Designing a nanobody against a winged helix DNA-binding domain

The target, a winged helix DNA-binding domain-containing protein, presents a site where greasy side chains lie among charged and polar ones. A binder has to cover the former without stripping water from charges it cannot pair.

Target sequence: MSEDGFDLIIHAPNRLKICALLDSVERAEFGVVQERLGVSASVLSKHVGVLMDAGYVRQDKAVRDTRQRVWLLLTSAGREAYRGHVAALHEIVAQASEPAVGGGDA

Starting nanobody: QVQLVETGGGLVQPGGSLRLSCTASGFTFSKSLMYWVRQAPGKGLEWLSGITGDGGRTSYARSVKGRFTISRDNAKNTLYLQMNSLQPDDTAVYFCVKLDDDENGDYVSRYWGQGTQVTVSS

This is the structural model for those sequences.
Amino acid sequence: MSEDGFDLIIHAPNRLKICALLDSVERAEFGVVQERLGVSASVLSKHVGVLMDAGYVRQDKAVRDTRQRVWLLLTSAGREAYRGHVAALHEIVAQASEPAVGGGDA
Amino acid sequence: QVQLVETGGGLVQPGGSLRLSCTASGFTFSKSLMYWVRQAPGKGLEWLSGITGDGGRTSYARSVKGRFTISRDNAKNTLYLQMNSLQPDDTAVYFCVKLDDDENGDYVSRYWGQGTQVTVSS
Repeated sequence: MSEDGFDLIIHAPNRLKICALLDSVERAEFGVVQERLGVSASVLSKHVGVLMDAGYVRQDKAVRDTRQRVWLLLTSAGREAYRGHVAALHEIVAQASEPAVGGGDA
Repeated sequence: QVQLVETGGGLVQPGGSLRLSCTASGFTFSKSLMYWVRQAPGKGLEWLSGITGDGGRTSYARSVKGRFTISRDNAKNTLYLQMNSLQPDDTAVYFCVKLDDDENGDYVSRYWGQGTQVTVSS
């Protein structure tokens, strides 16, 4: 495949969305990520598991207001991989949109 | 039943090479995303490399990029990991994993082999 940063783990709808959200912050609570994605806790947990297996996401657990809270973070490897994947996607879109239409920057 | 059987592990000297194999059955191998994971003694899981069903795309963890090569032979239902320039830190049990994503992204599941031991030692 010609795009060097294309990442097979990140290239799934829900995993891409998780990485995009986590790239915009230092960390996010599991429930917040779940609400933003609009998926069940089970679905989110499974995709987070795949990202953790890749070393891209880490969980931190802490007690807040007598309740255990789960925080999600991109690792430095995960942030680099995500941004490389986004760059690869931009290259794919730019190629497909040449040159008859001005849509190559989508 | 999904079955994944890893072979090819063993003892090797630092700087050496090994090729791991994973023989698959019970599913359409050529349509499945496959990957390798390892677990060193007393450590967590580390994803190493993945490959699409048709073999058209691969990806690698930074720790093994340039040293390890994933490949597949769909006619033989076999996944491979060529490991070069092995070092003591590569000592681990290596697992073959099948990743299932549904078309909508609503479900994901993983199926694991039993693992094969790789030991890198003088």

All structures and binding outcomes here are computational estimates, and none has been measured. Numbering runs sequentially along each chain, without an antibody scheme. Residues belong to the binder unless identified as the target's, and CDR1, CDR2 and CDR3 are the binder's variable loops.

Trial 1. In CDR3, G105 hydrogen-bonds through its backbone to target N14 and H47, while V108 rests on target K46 and H47. Is predicted binding tighter or looser after G105D and V108P? Result: Tighter, and this becomes the running best. D105 keeps the backbone bonds, adds hydrogen bonding to target N14, and packs against target P13 and N14. P108 additionally reaches target V50. Nearby, D106 meets target V43, and Y107 meets target S42 and V43. Proline may steady the loop, though this trial cannot divide the credit.

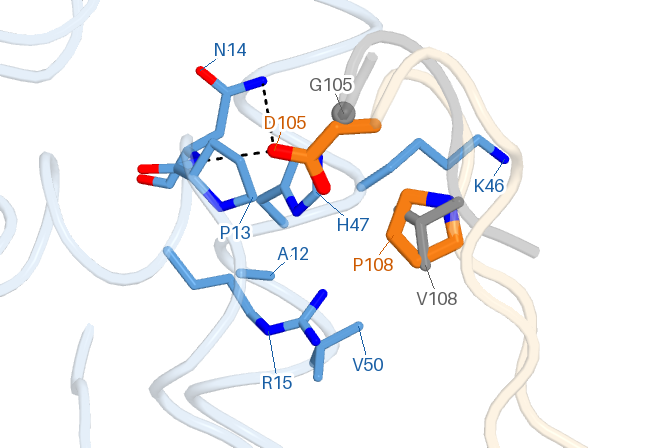
G105D and V108P near target P13, N14, K46, H47 and V50, with old side chains gray, new ones orange and target residues blue. Only one of the repeated predictions is pictured each time, with dashes for its possible hydrogen bonds; the text goes by what most predictions agree on, which may be fewer bonds.

Trial 2. R57 in CDR2 lies against target F6 and L8, and D106 in CDR3 against target V43. Do R57N and D106L bring stronger predicted binding than the running best? Result: No, it weakens greatly, and neither is kept. N57 only grazes target L8, and L106 only grazes target S42. D105 loses its contact with target P13 and its bond to the backbone of target N14. Shorter reach at 57, a disturbed CDR3, or both could be responsible.

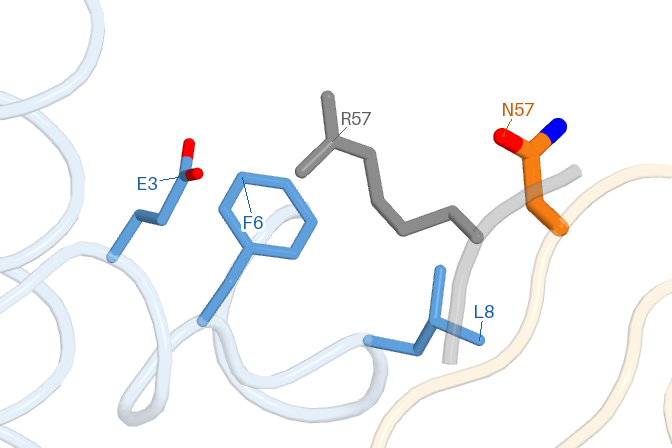
R57N beside target E3, F6 and L8.

Trial 3. T52 in CDR2 touches target L8, while D102 in CDR3 has no lasting target contact. Are T52Y and D102S favourable or unfavourable for modelled binding? Result: Favourable, and both are carried forward. Y52 sits on target L8, which R57 now leaves, and S102 still has no steady partner. Framework W112 gains a hydrogen bond to target D53. An aromatic ring may cover the leucine better, but removing a charge from CDR3 could also matter.

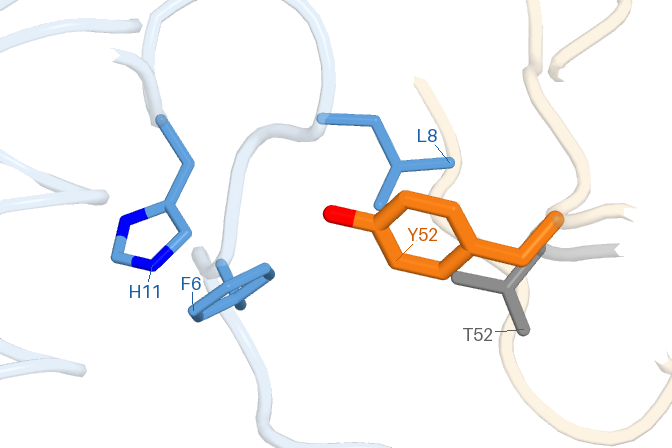
T52Y beside target F6, L8 and H11.

Trial 4. Y35 in CDR1 covers target I9, and Y52 covers target L8. Is the effect of Y35E and Y52K on predicted affinity positive, negative or null? Result: Strongly negative, so both tyrosines stay. The variant cannot be placed reliably on the target, leaving no new contacts to read. Charged groups are costly to bury against hydrocarbon, which plausibly counts against either change.

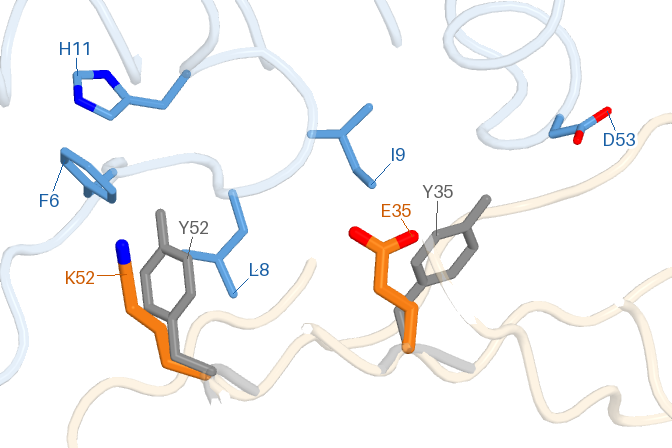
Y35E and Y52K laid onto the earlier design's pose, near target F6, L8, I9 and D53.

Trial 5. In CDR3, D101 forms a salt bridge with target R15, and D106 touches target V43. How does computed binding shift, if at all, with D101W and D106V? Result: It shifts far downward, and the pair is dropped. No dependable complex emerges. Tryptophan is bulky and cannot supply the charge that pairs with arginine, though the valine may contribute too.

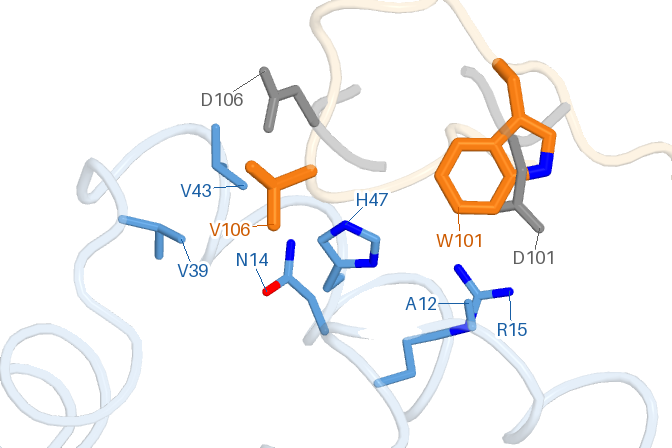
D101W and D106V laid onto the earlier design's pose, near target R15, V43 and H47.

Trial 6. Y52 rests on target L8, and D106 on target V43. Should we expect tighter or looser binding after Y52T and D106V? Result: Much looser in the prediction, and the running best stands. T52 still touches target L8, but V106 has no stable contact. D105 loses its packing against target N14 and its bond to that residue's backbone, while R110 gains packing against target D53. As in trial 2, replacing D106 accompanies losses next door, suggesting a shifted loop.

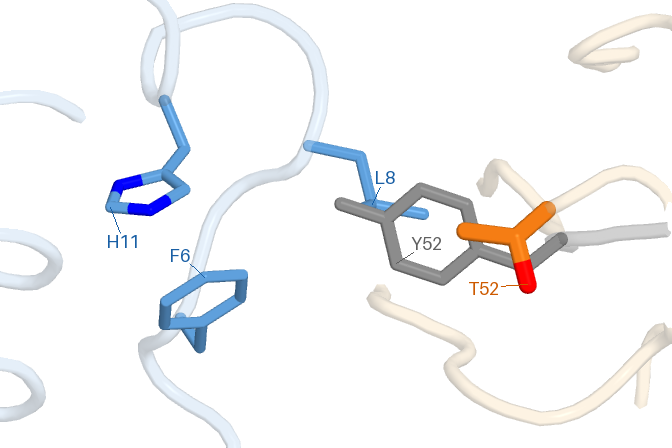
Y52T beside target F6, L8 and H11.

Trial 7. D105 packs against target P13 and N14 and hydrogen-bonds with target N14 and H47. Does D105G give stronger predicted binding than the running best? Result: No, it is about the same, and D105 stays. Glycine retains only the bonds from its backbone to target N14 and H47. The aspartate side chain therefore seems to add little, which points to V108P as the likelier source of the gain in trial 1.

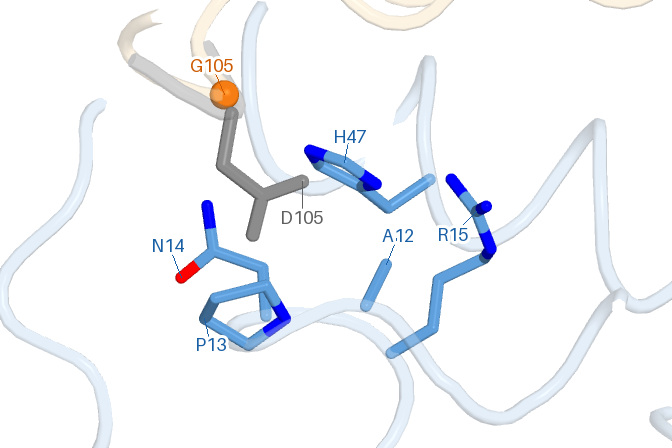
D105G beside target P13, N14 and H47.

Trial 8. D101 in CDR3 pairs its charge with target R15. Is D101E favourable or unfavourable for modelled binding? Result: Favourable, and E101 joins the running best. The salt bridge persists and no new partner appears, so the contacts alone do not explain the gain. Glutamate's extra methylene may let it meet the arginine with less strain.

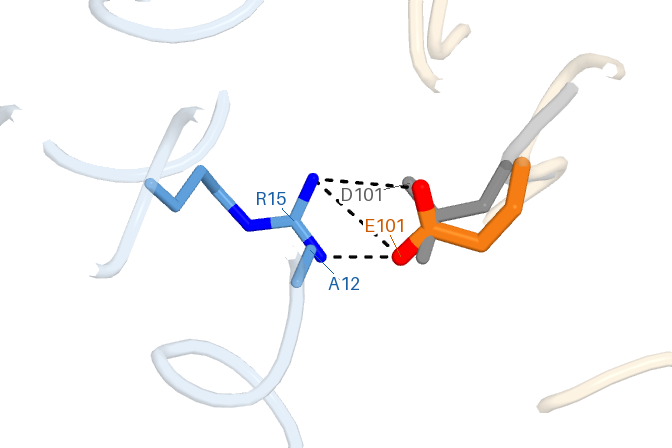
D101E beside target A12 and R15.

Trial 9. D105 engages target P13, N14 and H47, while P108 nestles against target K46, H47 and V50. Which way, if any, does computed binding shift with D105W and P108T? Result: Sharply downward, and neither is kept. The binder finds no convincing placement. A large ring at 105 may crowd the backbone away from its partners, and threonine lacks the constraint that proline puts on the loop.

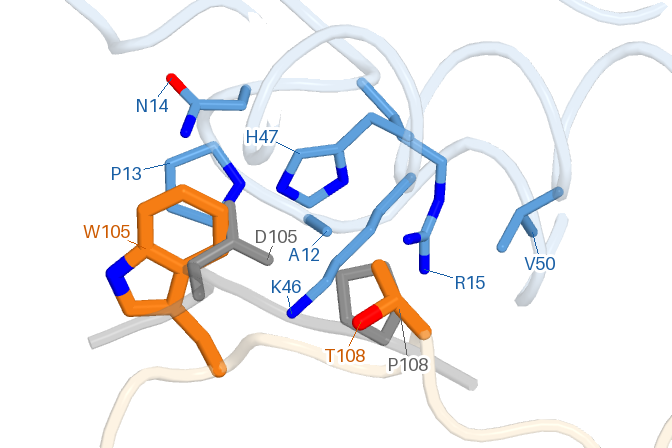
D105W and P108T near target P13, N14, K46, H47 and V50.

Trial 10. Y52 covers target L8, and E101 pairs with target R15. Is the effect of Y52T and E101D on predicted affinity positive, negative or null? Result: Negative, so the running best is unchanged. Both smaller residues keep their partners. R57 regains target L8, while S59 loses a hydrogen bond to the backbone of target F6. Undoing trial 8 could account for the decline, so the tyrosine's own worth remains uncertain.

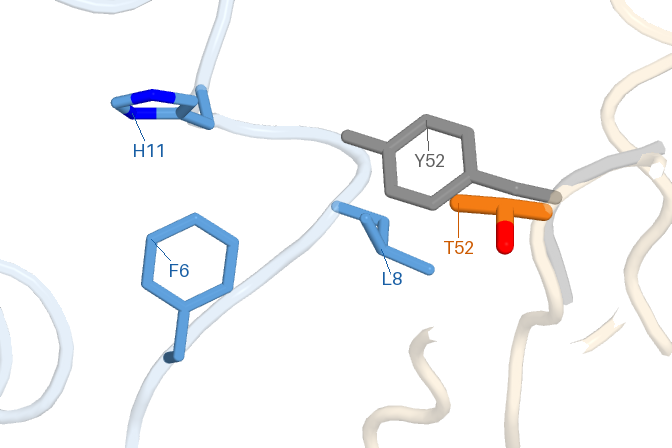
Y52T with target F6, L8 and H11 around it.

Trial 11. In CDR3, E101 bridges to target R15, and Y107 spans target S42, V43 and K46. Is modelled binding tighter or looser after E101Q and Y107V? Result: Far looser, and both are discarded. Q101 merely brushes target R15, and V107 holds only target K46. Glutamine has glutamate's length without its charge, and valine covers less surface than tyrosine, so either loss could matter.

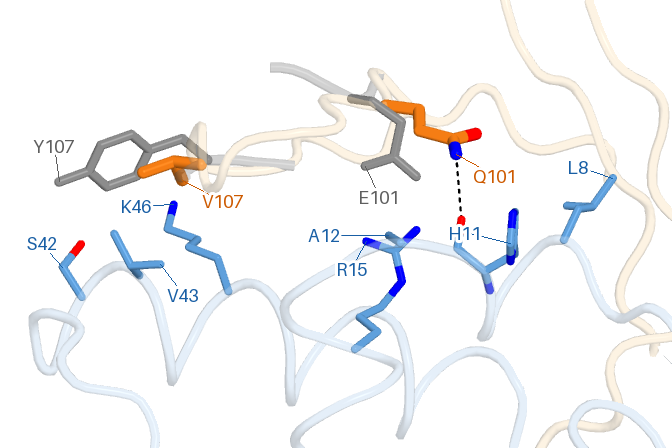
E101Q and Y107V near target R15, S42, V43 and K46.

Trial 12. F29 in CDR1 makes no steady target contact, whereas D105 meets target P13, N14 and H47. Do F29S and D105G strengthen predicted binding over the running best? Result: No, it weakens greatly, and neither is carried forward. S29 also lacks a target partner, G105 keeps only its backbone bond to target H47, and R110 adds packing against target D53. Since D105G alone is about neutral in trial 7, suspicion falls on F29S. Phenylalanine here commonly supports CDR1 from within the fold.

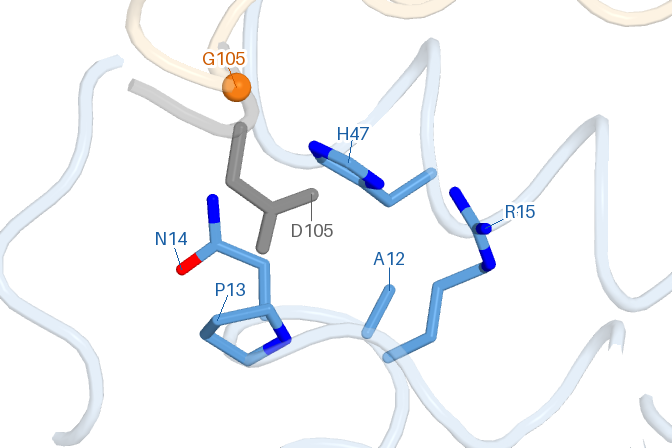
D105G with target P13, N14, R15 and H47 around it.

Trial 13. Y35 in CDR1 leans on target I9. Is Y35K favourable or unfavourable for modelled binding? Result: Very unfavourable, so Y35 remains. This change alone leaves no trustworthy bound arrangement. With glutamate also faring badly as part of trial 4, the likely lesson is that the surface facing this isoleucine suits an uncharged ring better than a charge of either sign.

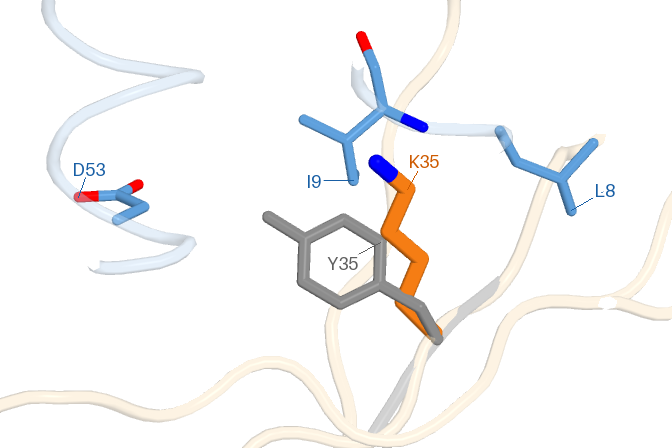
Y35K laid onto the earlier design's pose, near target L8, I9 and D53.

Trial 14. In CDR2, R57 forms a salt bridge with target E3 and lies on target F6. S59 bonds to the backbone of target F6 and touches target L8. How does computed binding shift, if at all, with R57E and S59V? Result: It shifts far downward, and both are dropped. The complex can no longer be modelled with confidence. Glutamate may repel target E3, and valine has no hydroxyl to offer the target's backbone.

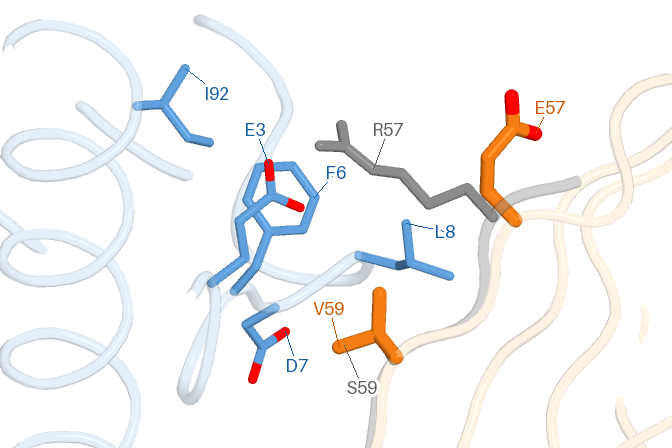
R57E and S59V laid onto the earlier design's pose, near target E3, F6, D7 and L8.

Trial 15. D105 contacts target P13, N14 and H47, and P108 contacts target K46, H47 and V50. Is the effect of D105N and P108Q on predicted affinity positive, negative or null? Result: Strongly negative, and the running best holds. No reliable placement is found. Asparagine resembles aspartate, and even glycine is tolerated at 105 in trial 7, so exchanging compact proline for flexible, polar glutamine is the likelier cause.

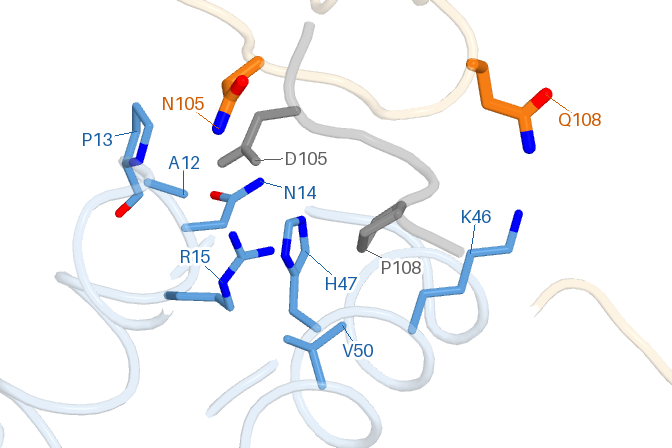
D105N and P108Q near target P13, N14, K46, H47 and V50.

Trial 16. In the running best, D106 in CDR3 only skims target V43 and H47. Is predicted binding tighter or looser after D106V? Result: Much looser, so D106 stays. Valine skims the same residues, and framework W47 gains contact with target D7, neither of which explains the drop. Aspartate may support a loop shape or solvent exposure that hydrophobic residues suit poorly. That would also fit trials 2, 5 and 6, and it makes their accompanying changes harder to blame.

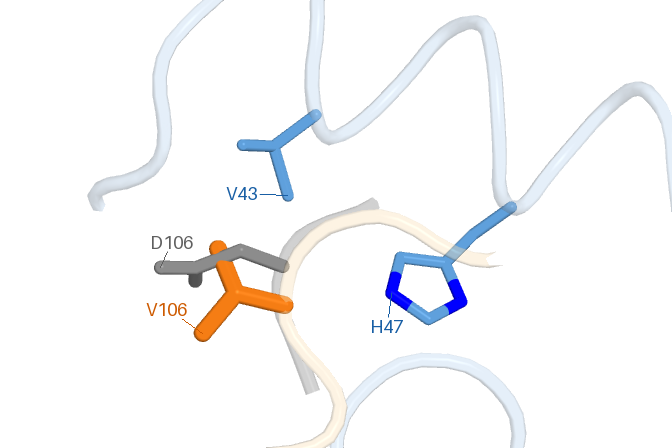
D106V beside target V43 and H47.

Trial 17. S59 hydrogen-bonds to the backbone of target F6 and touches target L8, while P108 sits against target K46, H47 and V50. Do S59I and P108T bring stronger predicted binding than the running best? Result: No, it weakens greatly, and neither is kept. The binder's position becomes uncertain. Losing serine's hydroxyl or proline's rigidity could explain this, but neither loss is tested alone.

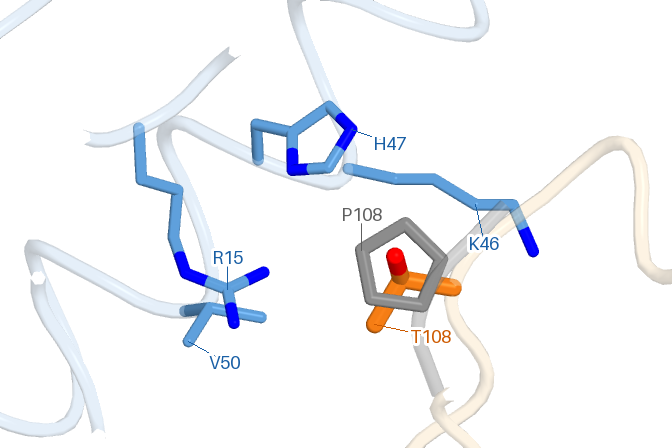
P108T near target R15, K46, H47 and V50.

The overall best is the design from trial 8, carrying T52Y, D101E, D102S, G105D and V108P. It is predicted to bind far better than the starting nanobody, and its interface is modelled with confidence.

Final sequence: QVQLVETGGGLVQPGGSLRLSCTASGFTFSKSLMYWVRQAPGKGLEWLSGIYGDGGRTSYARSVKGRFTISRDNAKNTLYLQMNSLQPDDTAVYFCVKLDESENDDYPSRYWGQGTQVTVSS

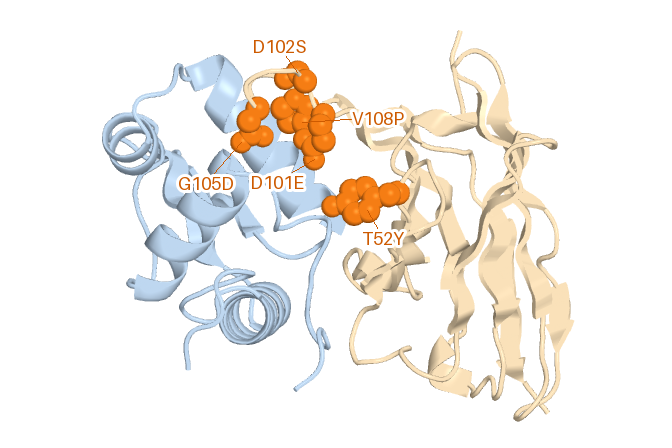
The whole final complex, with the target pale blue, the binder pale orange and the side chains that differ from the start as orange spheres.

What does this target want from a binder? Over its hydrophobic loop, the predictions favour uncharged rings: Y35 on target I9 and, less certainly, Y52 on target L8. Beside them, they favour keeping a positive R57 for target E3 and a small hydroxyl at S59 for the backbone of target F6, although the evidence for both comes from paired changes.

In CDR3, the predictions favour glutamate over aspartate at 101 opposite target R15, and aspartate at 106 despite its light contact. Paired changes also support a broad ring at 107 across target S42, V43 and K46, and proline at 108 against target K46, H47 and V50. Position 105 seems to work mainly through its backbone. Untested positions complete the modelled interface: L45, W47, L99 and W112 supply packing, while R62, K65 and R110 pair with target E80, D4 and D53, respectively.

The predictions argue most directly against lysine at 35 and valine at 106. More tentatively, they discourage neutralising 101, reversing the charge at 57, putting branched hydrophobic residues at 59, and replacing P108 or F29. A residue with little or no target contact may still hold a loop in the shape this site requires.